The target here is a Rap1a immunity protein domain-containing protein from Hyphomicrobiales, and the sequence below may be just one domain of it.

Target: MCAVAPALIGMLASAPAQGRLDDTSDKRSGHGLVRACEAEQAAAASWCAAYLMGIADTLTAFGEGGHKGGLCGAAYQIEDLGETFLTWMRKHPQFLDLDMLAGASLALRERWPCR

The site is mostly helical. One stretch runs from V34 to A44, with Q41 and A42 in the middle. Another carries the acids E79, D80 and E83, then leads through L86 and M89 to the basic pair R90 and K91. P93, L96 and R111 sit at the edges.

The binder is an antibody Fv, written HC for the heavy chain and LC for the light chain, numbered straight along each chain.

Starting binder: VH: QVQLVQSGAEVKKPGSSVKVSCKASGGTSDVLRISWVRQAPGQGLEWMGWIYLFSGYTNYAQKFQGRVIITADESSNTAYMELNSLKSEDTAVYYCAKGPGPDRGSGYLRKNKRIDIWGQGTMVTVSS VL: DIVLTQTPLSLPVSLGDQASISCRSSQSLLDSDGNTYFHWYLQKPGQSPKLLIYKVSNLASGVPDRFSGSGSGTDFTLKISRVEAEDLGVYFCSQVTAGYNSTFGAGTKLELK

A model of the two together, with the target as the first chain:
């Protein structure tokens, strides 16, 4: 059993002090998430589903709180998140150079909108 | 309807390389992945690899790893297959191919795991 | 690596005969999602392969109902109830992995006696 828990606690105590996301880098761009989602679709280990689930959970909480920018009525299998994002990005390639959150959030909100 | 149109036949010497193009036209919003399959004269079909047109993400069959390079130009919906260090046994027809887009039954591309649209094929002859 | 073994490699027939082609896989093709991504193709002389049957038993668009596919797990069969001249050619079985890697059987040539 490795001693990862103490390192994670230490990282949490130091990292959240920023409180904001920096703008686009190659690893955080729409290109990066597209590649991660394609890799997962092709059965390679990747981070697409984990990232998109976190966004979906957060936006669902906003929608349940009455925020129209959240998700409402979302029901999906995990694999559907990646395909929803990829389908949306192919129609909106201008989002490839933006932070991956931009395309990710809009794709999910378009699929499960709040009225 | 999607159509896949390939570049013309080529004659090559051993040790050289060939680059075959495959252009998708028609309803191209459904073109996600292009696969390359070859067929030696009188022989069966042999999968070489695929590429995601949108990002250029590739996967190659073990047999061709290190000799094949598959690339894409997403803006023109064109995939390319380059085979290096050609030998006489590489004489074959080279096909590009794709699976179906979303259909009413599955709803998602990942559930349509098959090839249904083939290019016309490109004969590559490697003469010693 | 999945190997598909077709039998026979050559199947001479007379027009009107029933024909049966077998394909066996080195491992089960049942996917974790409950589907079996196993397909049949027909390649007529001088043409590209053409999808005939997908996911074991589903006829592709435009394929006449004299064609049928069956099987599960590792053993699959293509049947033609009454062979017509347009059915002549080479039949390939195929499977697709979770990673979209395809493999093909060696082919069965359906030809006139």
């Amino acid at each position: 059993m490795c001693a990862v828990a103490p390192a994670l606690i230490g990282m949490l105590a130091s990292a959240p002090a920023q409180g904001r996301l920096d703008d686009t880098s190659d690893k955080r761009s729409g290109h990066g998430l597209v590649r991660a989602c394609e890799a997962e679709q092709a059965a390679a280990a990747s981070w697409c589903a984990a990232y998109l689930m976190g966004i979906a959970d957060t936006l669902t909480a906003f929608g349940e709180g009455g925020h129209k920018g959240g998700l409402c009525g979302a029901a999906y299998q995990i694999e559907d998140l990646g395909e929803t994002f990829l389908t949306w990005m192919r129609k909106h390639p201008q989002f490839l150079d933006l932070d991956m959150l931009a395309g990710a959030s809009l794709a999910l909100r378009e699929r499960w909108p709040c009225r | 309807q999607v159509q896949l149109v390939q570049s013309g036949a080529e004659v090559k010497k051993p040790g050289s390389s060939v680059k075959v193009s495959c252009k998708a036209s028609g309803g191209t919003s459904d073109v996600l992945r292009i696969s390359w399959v070859r067929q030696a004269p009188g022989q069966g079909l042999e999968w070489m690899g695929w590429i995601y047109l949108f990002s250029g993400y590739t996967n190659y069959a073990q047999k061709f790893q290190g000799r094949v390079i598959i690339t894409a130009d997403e803006s023109s919906n064109t995939a390319y297959m380059e085979l290096n260090s050609l030998k006489s046994e590489d004489t074959a027809v080279y096909y590009c191919a794709k699976g179906p887009g979303p259909d009413r039954g599955s709803g998602y591309l990942r559930k349509n795991k098959r090839i249904d649209i083939w290019g016309q094929g490109t004969m590559v002859t490697v003469s010693s | 690596d999945i190997v598909l073994t077709q039998t026979p490699l050559s199947l001479p027939v007379s027009l009107g005969d029933q024909a049966s082609i077998s394909c066996r896989s080195s491992q089960s093709l049942l996917d974790s999602d409950g589907n079996t991504y196993f397909h049949w193709y027909l390649q007529k002389p001088g043409q590209s392969p053409k999808l005939l049957i997908y996911k074991v038993s589903n006829l592709a668009s435009g394929v006449p109902d004299r064609f049928s596919g069956s099987g599960s797990g590792t053993d699959f069969t293509l049947k033609i109830s009454r062979v017509e001249a347009e059915d002549l050619g080479v039949y390939f079985c195929s499977q697709v992995t979770a990673g979209y890697n395809s493999t093909f059987g060696a082919g069965t040539k359906l030809e006139l006696k």

In the starting model, HC W50, Y52, F54, S55 and Y57 (CDR-H2) cover the V34–A42 side, with F54 also reaching M89, R90 and L96. HC Y108, L109 and R110 (CDR-H3) face the acids, HC L32 (CDR-H1) rests on R90, and LC Y100 (CDR-L3) sits on Q41 and A42. No binding was measured for anything here: structures and outcomes alike are computed.

The first candidate is HC L109H, in CDR-H3. L109 makes a backbone H-bond to target E83. L109H is predicted to render the binder far less potent at binding the target, so the starting design stays the current lead. The model finds no reliable placement for H109. Perhaps a polar ring suits this spot less well than a greasy aliphatic chain.

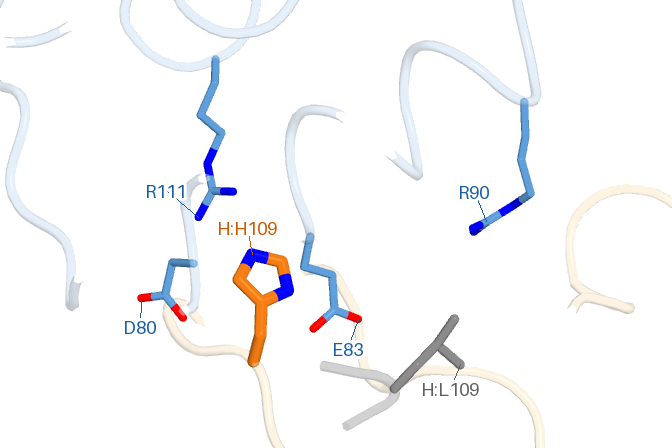
HC L109H laid onto the earlier design's pose, near target D80, E83, R90 and R111 (old side chain gray, new one orange, target residues blue). Dashes in these pictures mark polar contacts in a single prediction; only those that persist from model to model count as bonds in the text.

Next comes HC S29T/Y52K. S29 (CDR-H1) only grazes target R90, while Y52 (CDR-H2) lies against E38 and Q41 and H-bonds to Q41. The S29T/Y52K variant is predicted to be a much weaker binder than the current lead, which is kept. Neither new residue gets a trustworthy position. Losing the tyrosine ring is a plausible cause, but the pair was only tested together.

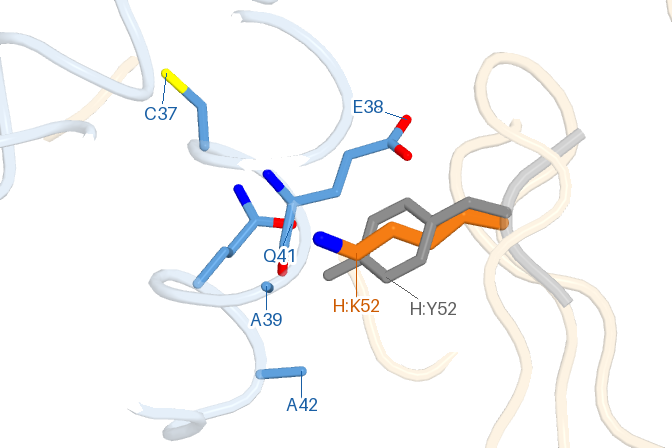
HC Y52K laid onto the earlier design's pose, near target C37, E38, A39, Q41 and A42.

The third candidate is HC Y52F/R104S. Y52 has the contacts just described; R104, in CDR-H3, has no steady contact with the target. If the binder undergoes Y52F/R104S, its complex with the target is predicted to form more readily, and this becomes the current lead. F52 still covers E38 and Q41 but drops the H-bond. HC Y57 gains A42, while HC R33 loses its H-bond to Q41 and HC R110 its salt bridge with E83. The contacts don't explain the gain, and neither substitution can claim it alone.

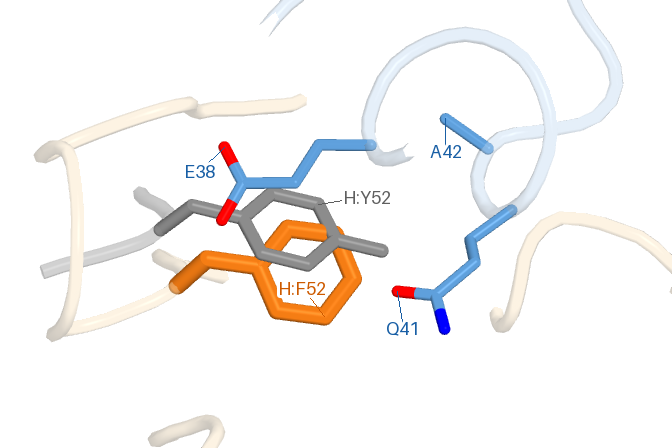
HC Y52F in CDR-H2, near target E38, Q41 and A42.

Now HC L32T/LC Y100D. HC L32 rests on target R90, and LC Y100 in the current lead has only a light touch on Q41. Scored L32T/Y100D. Predicted verdict: loss, so the lead is unchanged. T32 still meets R90 and D100 still brushes Q41, so the listed contacts barely move. Both substitutions remove greasy surface, which may be the cost.

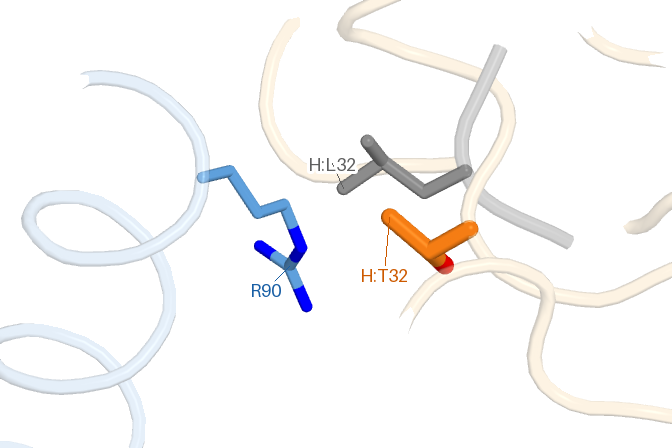
HC L32T in CDR-H1, near target R90.

LC A98P/Y100F changes two CDR-L3 positions. A98 lightly touches target Q41 and A43, and Y100 lightly touches Q41. Regarding the target, the A98P/Y100F variant is predicted to be a better binder than the current lead, and it takes over. P98 now also brushes A42, and F100 packs against A42. HC L109 shifts from E83 to Q41, HC S55 gains R35, and HC F52 and Y57 give up Q41 and A42 respectively. A less polar ring beside an alanine is a sensible reading, though the proline may contribute.

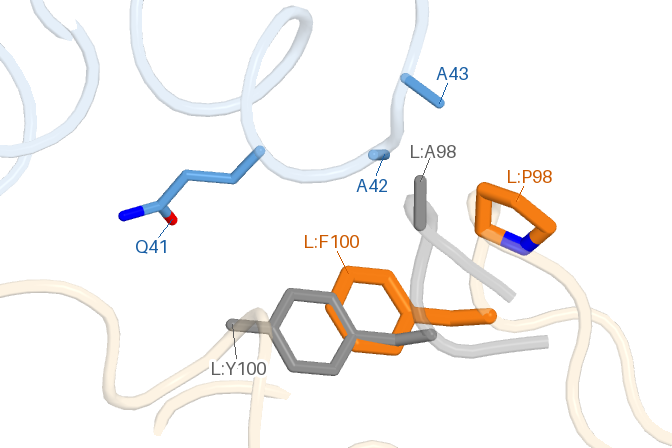
LC A98P and Y100F in CDR-L3, near target Q41, A42 and A43.

Back to CDR-H2 with HC G56Y/Y57F. G56 just grazes target R35, and Y57 packs against R35 and A39. Should G56Y/Y57F be made, recognition of the target is predicted to deteriorate; the lead stands. Y56 finds no steady contact and F57 keeps only A39, although S55 gains a backbone H-bond to R35. The weaker hold on R35 by residue 57 may matter, but the two substitutions aren't separated.

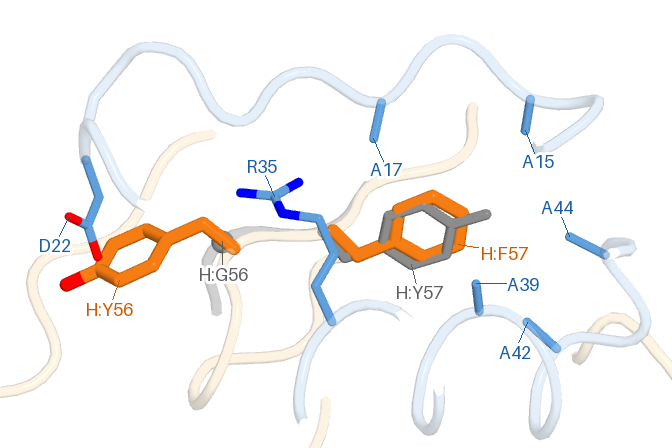
HC Y57F and G56Y, with the old binder laid onto the new pose, near target A15, A17, D22, R35, A39, A42 and A44.

HC R114A is a single substitution in CDR-H3, at a residue with no steady target contact. R114A is predicted to render the binder more potent at binding the target, and it is carried forward. A114 touches nothing either. Elsewhere, HC Y57 gains E38 and HC R110 trades packing on E79 for packing and an H-bond at Q77, while HC S55 loses its packing on R35. Any benefit must be indirect, perhaps through how the loop settles.

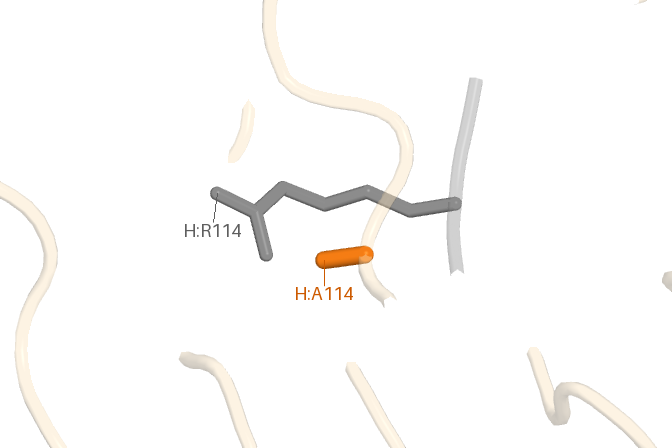
HC R114A in CDR-H3, with no target residue close enough to be drawn.

HC S55H/R110D hits two busy positions. S55 H-bonds to target E38; R110 packs on and H-bonds to Q77 and forms salt bridges with E79 and D80. The S55H/R110D variant is predicted to be a far weaker binder than the current lead, which remains. No dependable pose emerges for either new residue. Putting an acid among acids should repel, though S55H may share the blame.

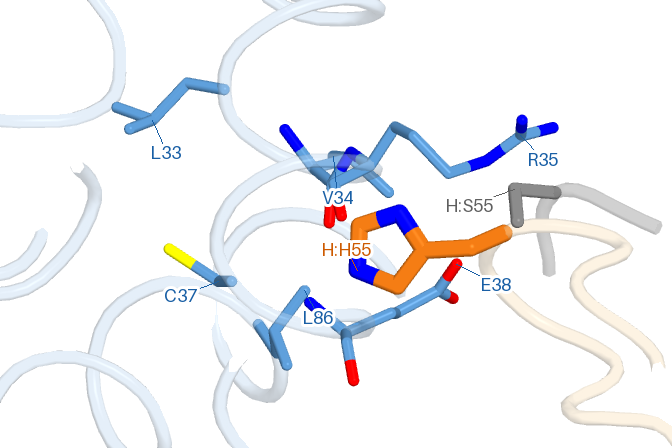
HC S55H laid onto the earlier design's pose, near target L33, V34, R35, C37, E38 and L86.

HC V31R sits in CDR-H1, where V31 has no steady contact. If the binder undergoes V31R, its complex with the target is predicted to form far less readily, and the lead is retained. R31 only skims target R90, HC L32 loses its packing on R90, HC Y57 loses E38, and HC R110 loses its H-bond to Q77. Two like charges near each other are a likely problem.

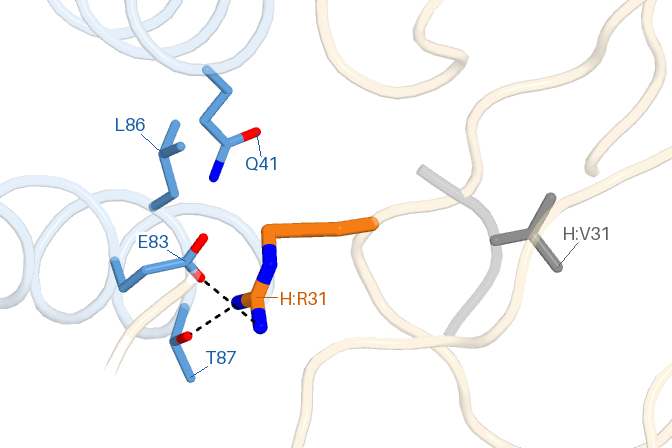
HC V31R, with the old binder laid onto the new pose, near target Q41, E83, L86 and T87.

HC Y57N/G107L pairs CDR-H2 with CDR-H3. Y57 packs on target R35, E38 and A39; G107 makes a backbone H-bond to E83. Scored Y57N/G107L. Predicted verdict: a large loss, with the lead unchanged. Neither N57 nor L107 is placed with any certainty. Asparagine offers far less surface than tyrosine, but leucine for glycine could be equally damaging.

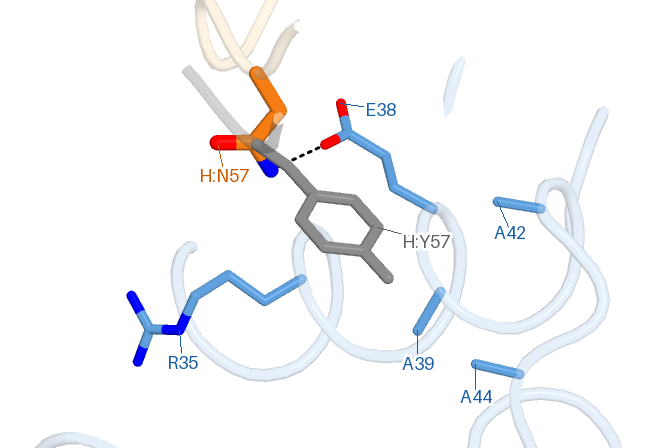
HC Y57N in CDR-H2, near target R35, E38, A39, A42 and A44.

HC F52Y/F54L stays in CDR-H2. F52 packs on target E38, and F54 on V34, M89, R90 and L96. Regarding the target, the F52Y/F54L variant is predicted to be a better binder than the current lead, and it replaces it. Y52 packs on E38 and Q41 and recovers the Q41 H-bond; L54 keeps all but L96. HC S29 gains K91, HC L32 moves from R90 to L86, HC R110 drops its H-bond to Q77, and framework HC E74 forms a salt bridge with R90. The added polar and charged pairings may help, but credit can't be split.

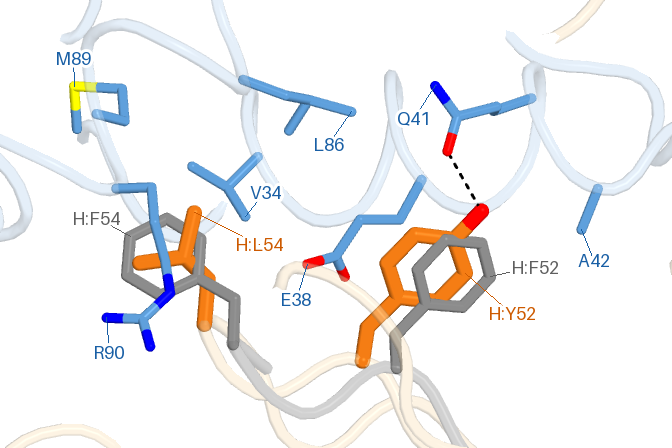
HC F54L and F52Y in CDR-H2, near target V34, E38, Q41, A42, L86, M89 and R90.

HC L109Y/LC G99F comes next. L109 packs on target Q41, and G99 brushes A42 and A43. Should L109Y/G99F be made, recognition of the target is predicted to deteriorate sharply; the lead holds. Y109 H-bonds to Q41 and packs on E83, F99 packs on A43, and R110 regains E83, yet HC G107 loses its backbone H-bond to E83. Two bulky rings may crowd the interface, but the pair doesn't say which hurts.

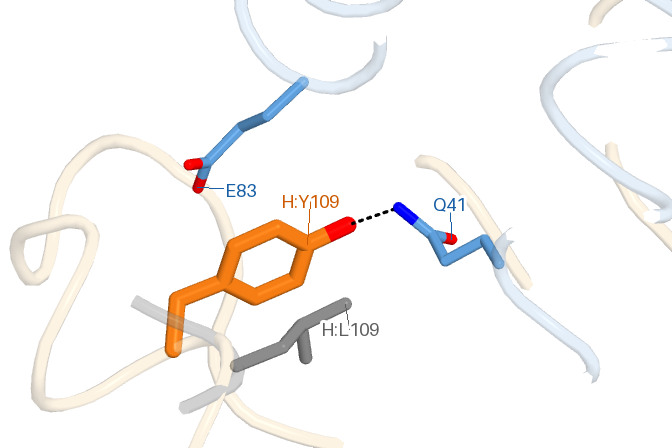
HC L109Y in CDR-H3, near target Q41 and E83.

HC R110F tests one CDR-H3 position alone. R110 packs on target Q77 and forms salt bridges with E79 and D80. R110F is predicted to render the binder less potent at binding the target, so it is dropped. F110 packs on Q41 and E83 instead, and HC R33 gains an H-bond to Q41, but HC G107 loses its H-bond to E83. Phenylalanine can't answer the acids' charge, the likeliest reason.

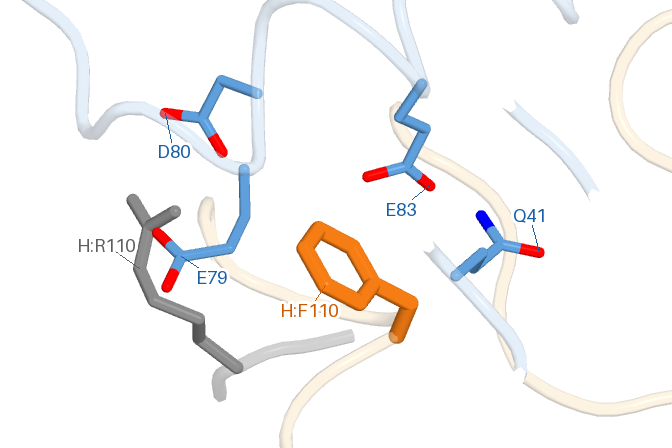
HC R110F, with the old binder laid onto the new pose, near target Q41, E79, D80 and E83.

Last is HC L32W, in CDR-H1, where L32 packs on target L86. The L32W variant is predicted to be a weaker binder than the current lead, which stays. W32 reaches Q41, E83, L86, T87 and R90, so the contacts don't explain the loss; the larger ring may carry a cost they don't show.

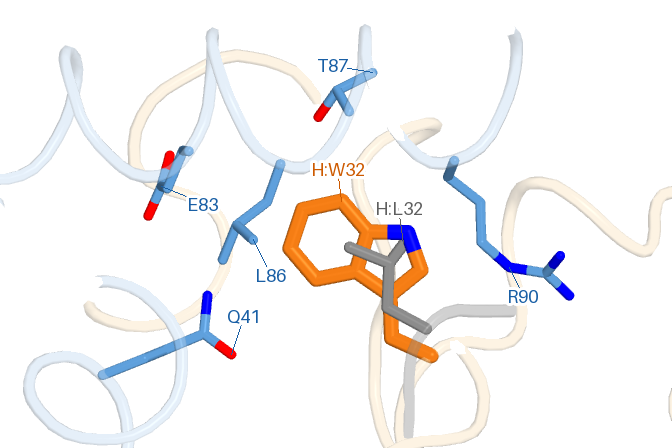
HC L32W in CDR-H1, near target Q41, E83, L86, T87 and R90.

The overall best is therefore the F52Y/F54L design, predicted to be far better than the start. It differs from the start by HC F54L, R104S and R114A and LC A98P and Y100F; HC 52 is tyrosine again.

Final binder: VH: QVQLVQSGAEVKKPGSSVKVSCKASGGTSDVLRISWVRQAPGQGLEWMGWIYLLSGYTNYAQKFQGRVIITADESSNTAYMELNSLKSEDTAVYYCAKGPGPDSGSGYLRKNKAIDIWGQGTMVTVSS VL: DIVLTQTPLSLPVSLGDQASISCRSSQSLLDSDGNTYFHWYLQKPGQSPKLLIYKVSNLASGVPDRFSGSGSGTDFTLKISRVEAEDLGVYFCSQVTPGFNSTFGAGTKLELK

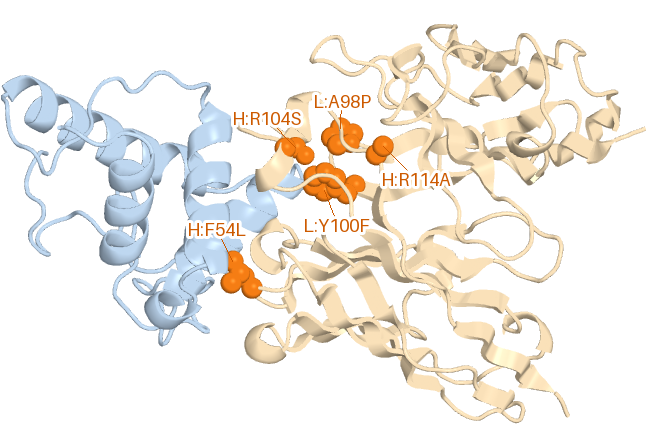
The whole final complex, target pale blue and binder pale orange, with the side chains that differ from the start as orange spheres.

So what does this target want? The predictions favor a positive charge at HC 110, facing E79 and D80: phenylalanine alone loses, and aspartate loses heavily in a pair. They favor leucine at HC 109, where histidine alone does badly and tyrosine does badly in a pair. Leucine also looks best at HC 32, since tryptophan alone loses and threonine loses in a pair. Avoid adding positive charge at HC 31, close to R90.

Other lessons are softer because edits came together. An aromatic ring at HC 52 seems right over E38 and Q41; both tyrosine and phenylalanine appear in improved designs, while lysine appears in a poor one. Tyrosine at HC 57 spans R35, E38 and A39, and both replacements came with losses. Leucine at HC 54 serves the V34, M89 and R90 patch, and phenylalanine at LC 100 suits Q41 and A42. Finally, residues off the interface count too: trimming HC R114 to alanine is a predicted gain by itself, without any direct contact.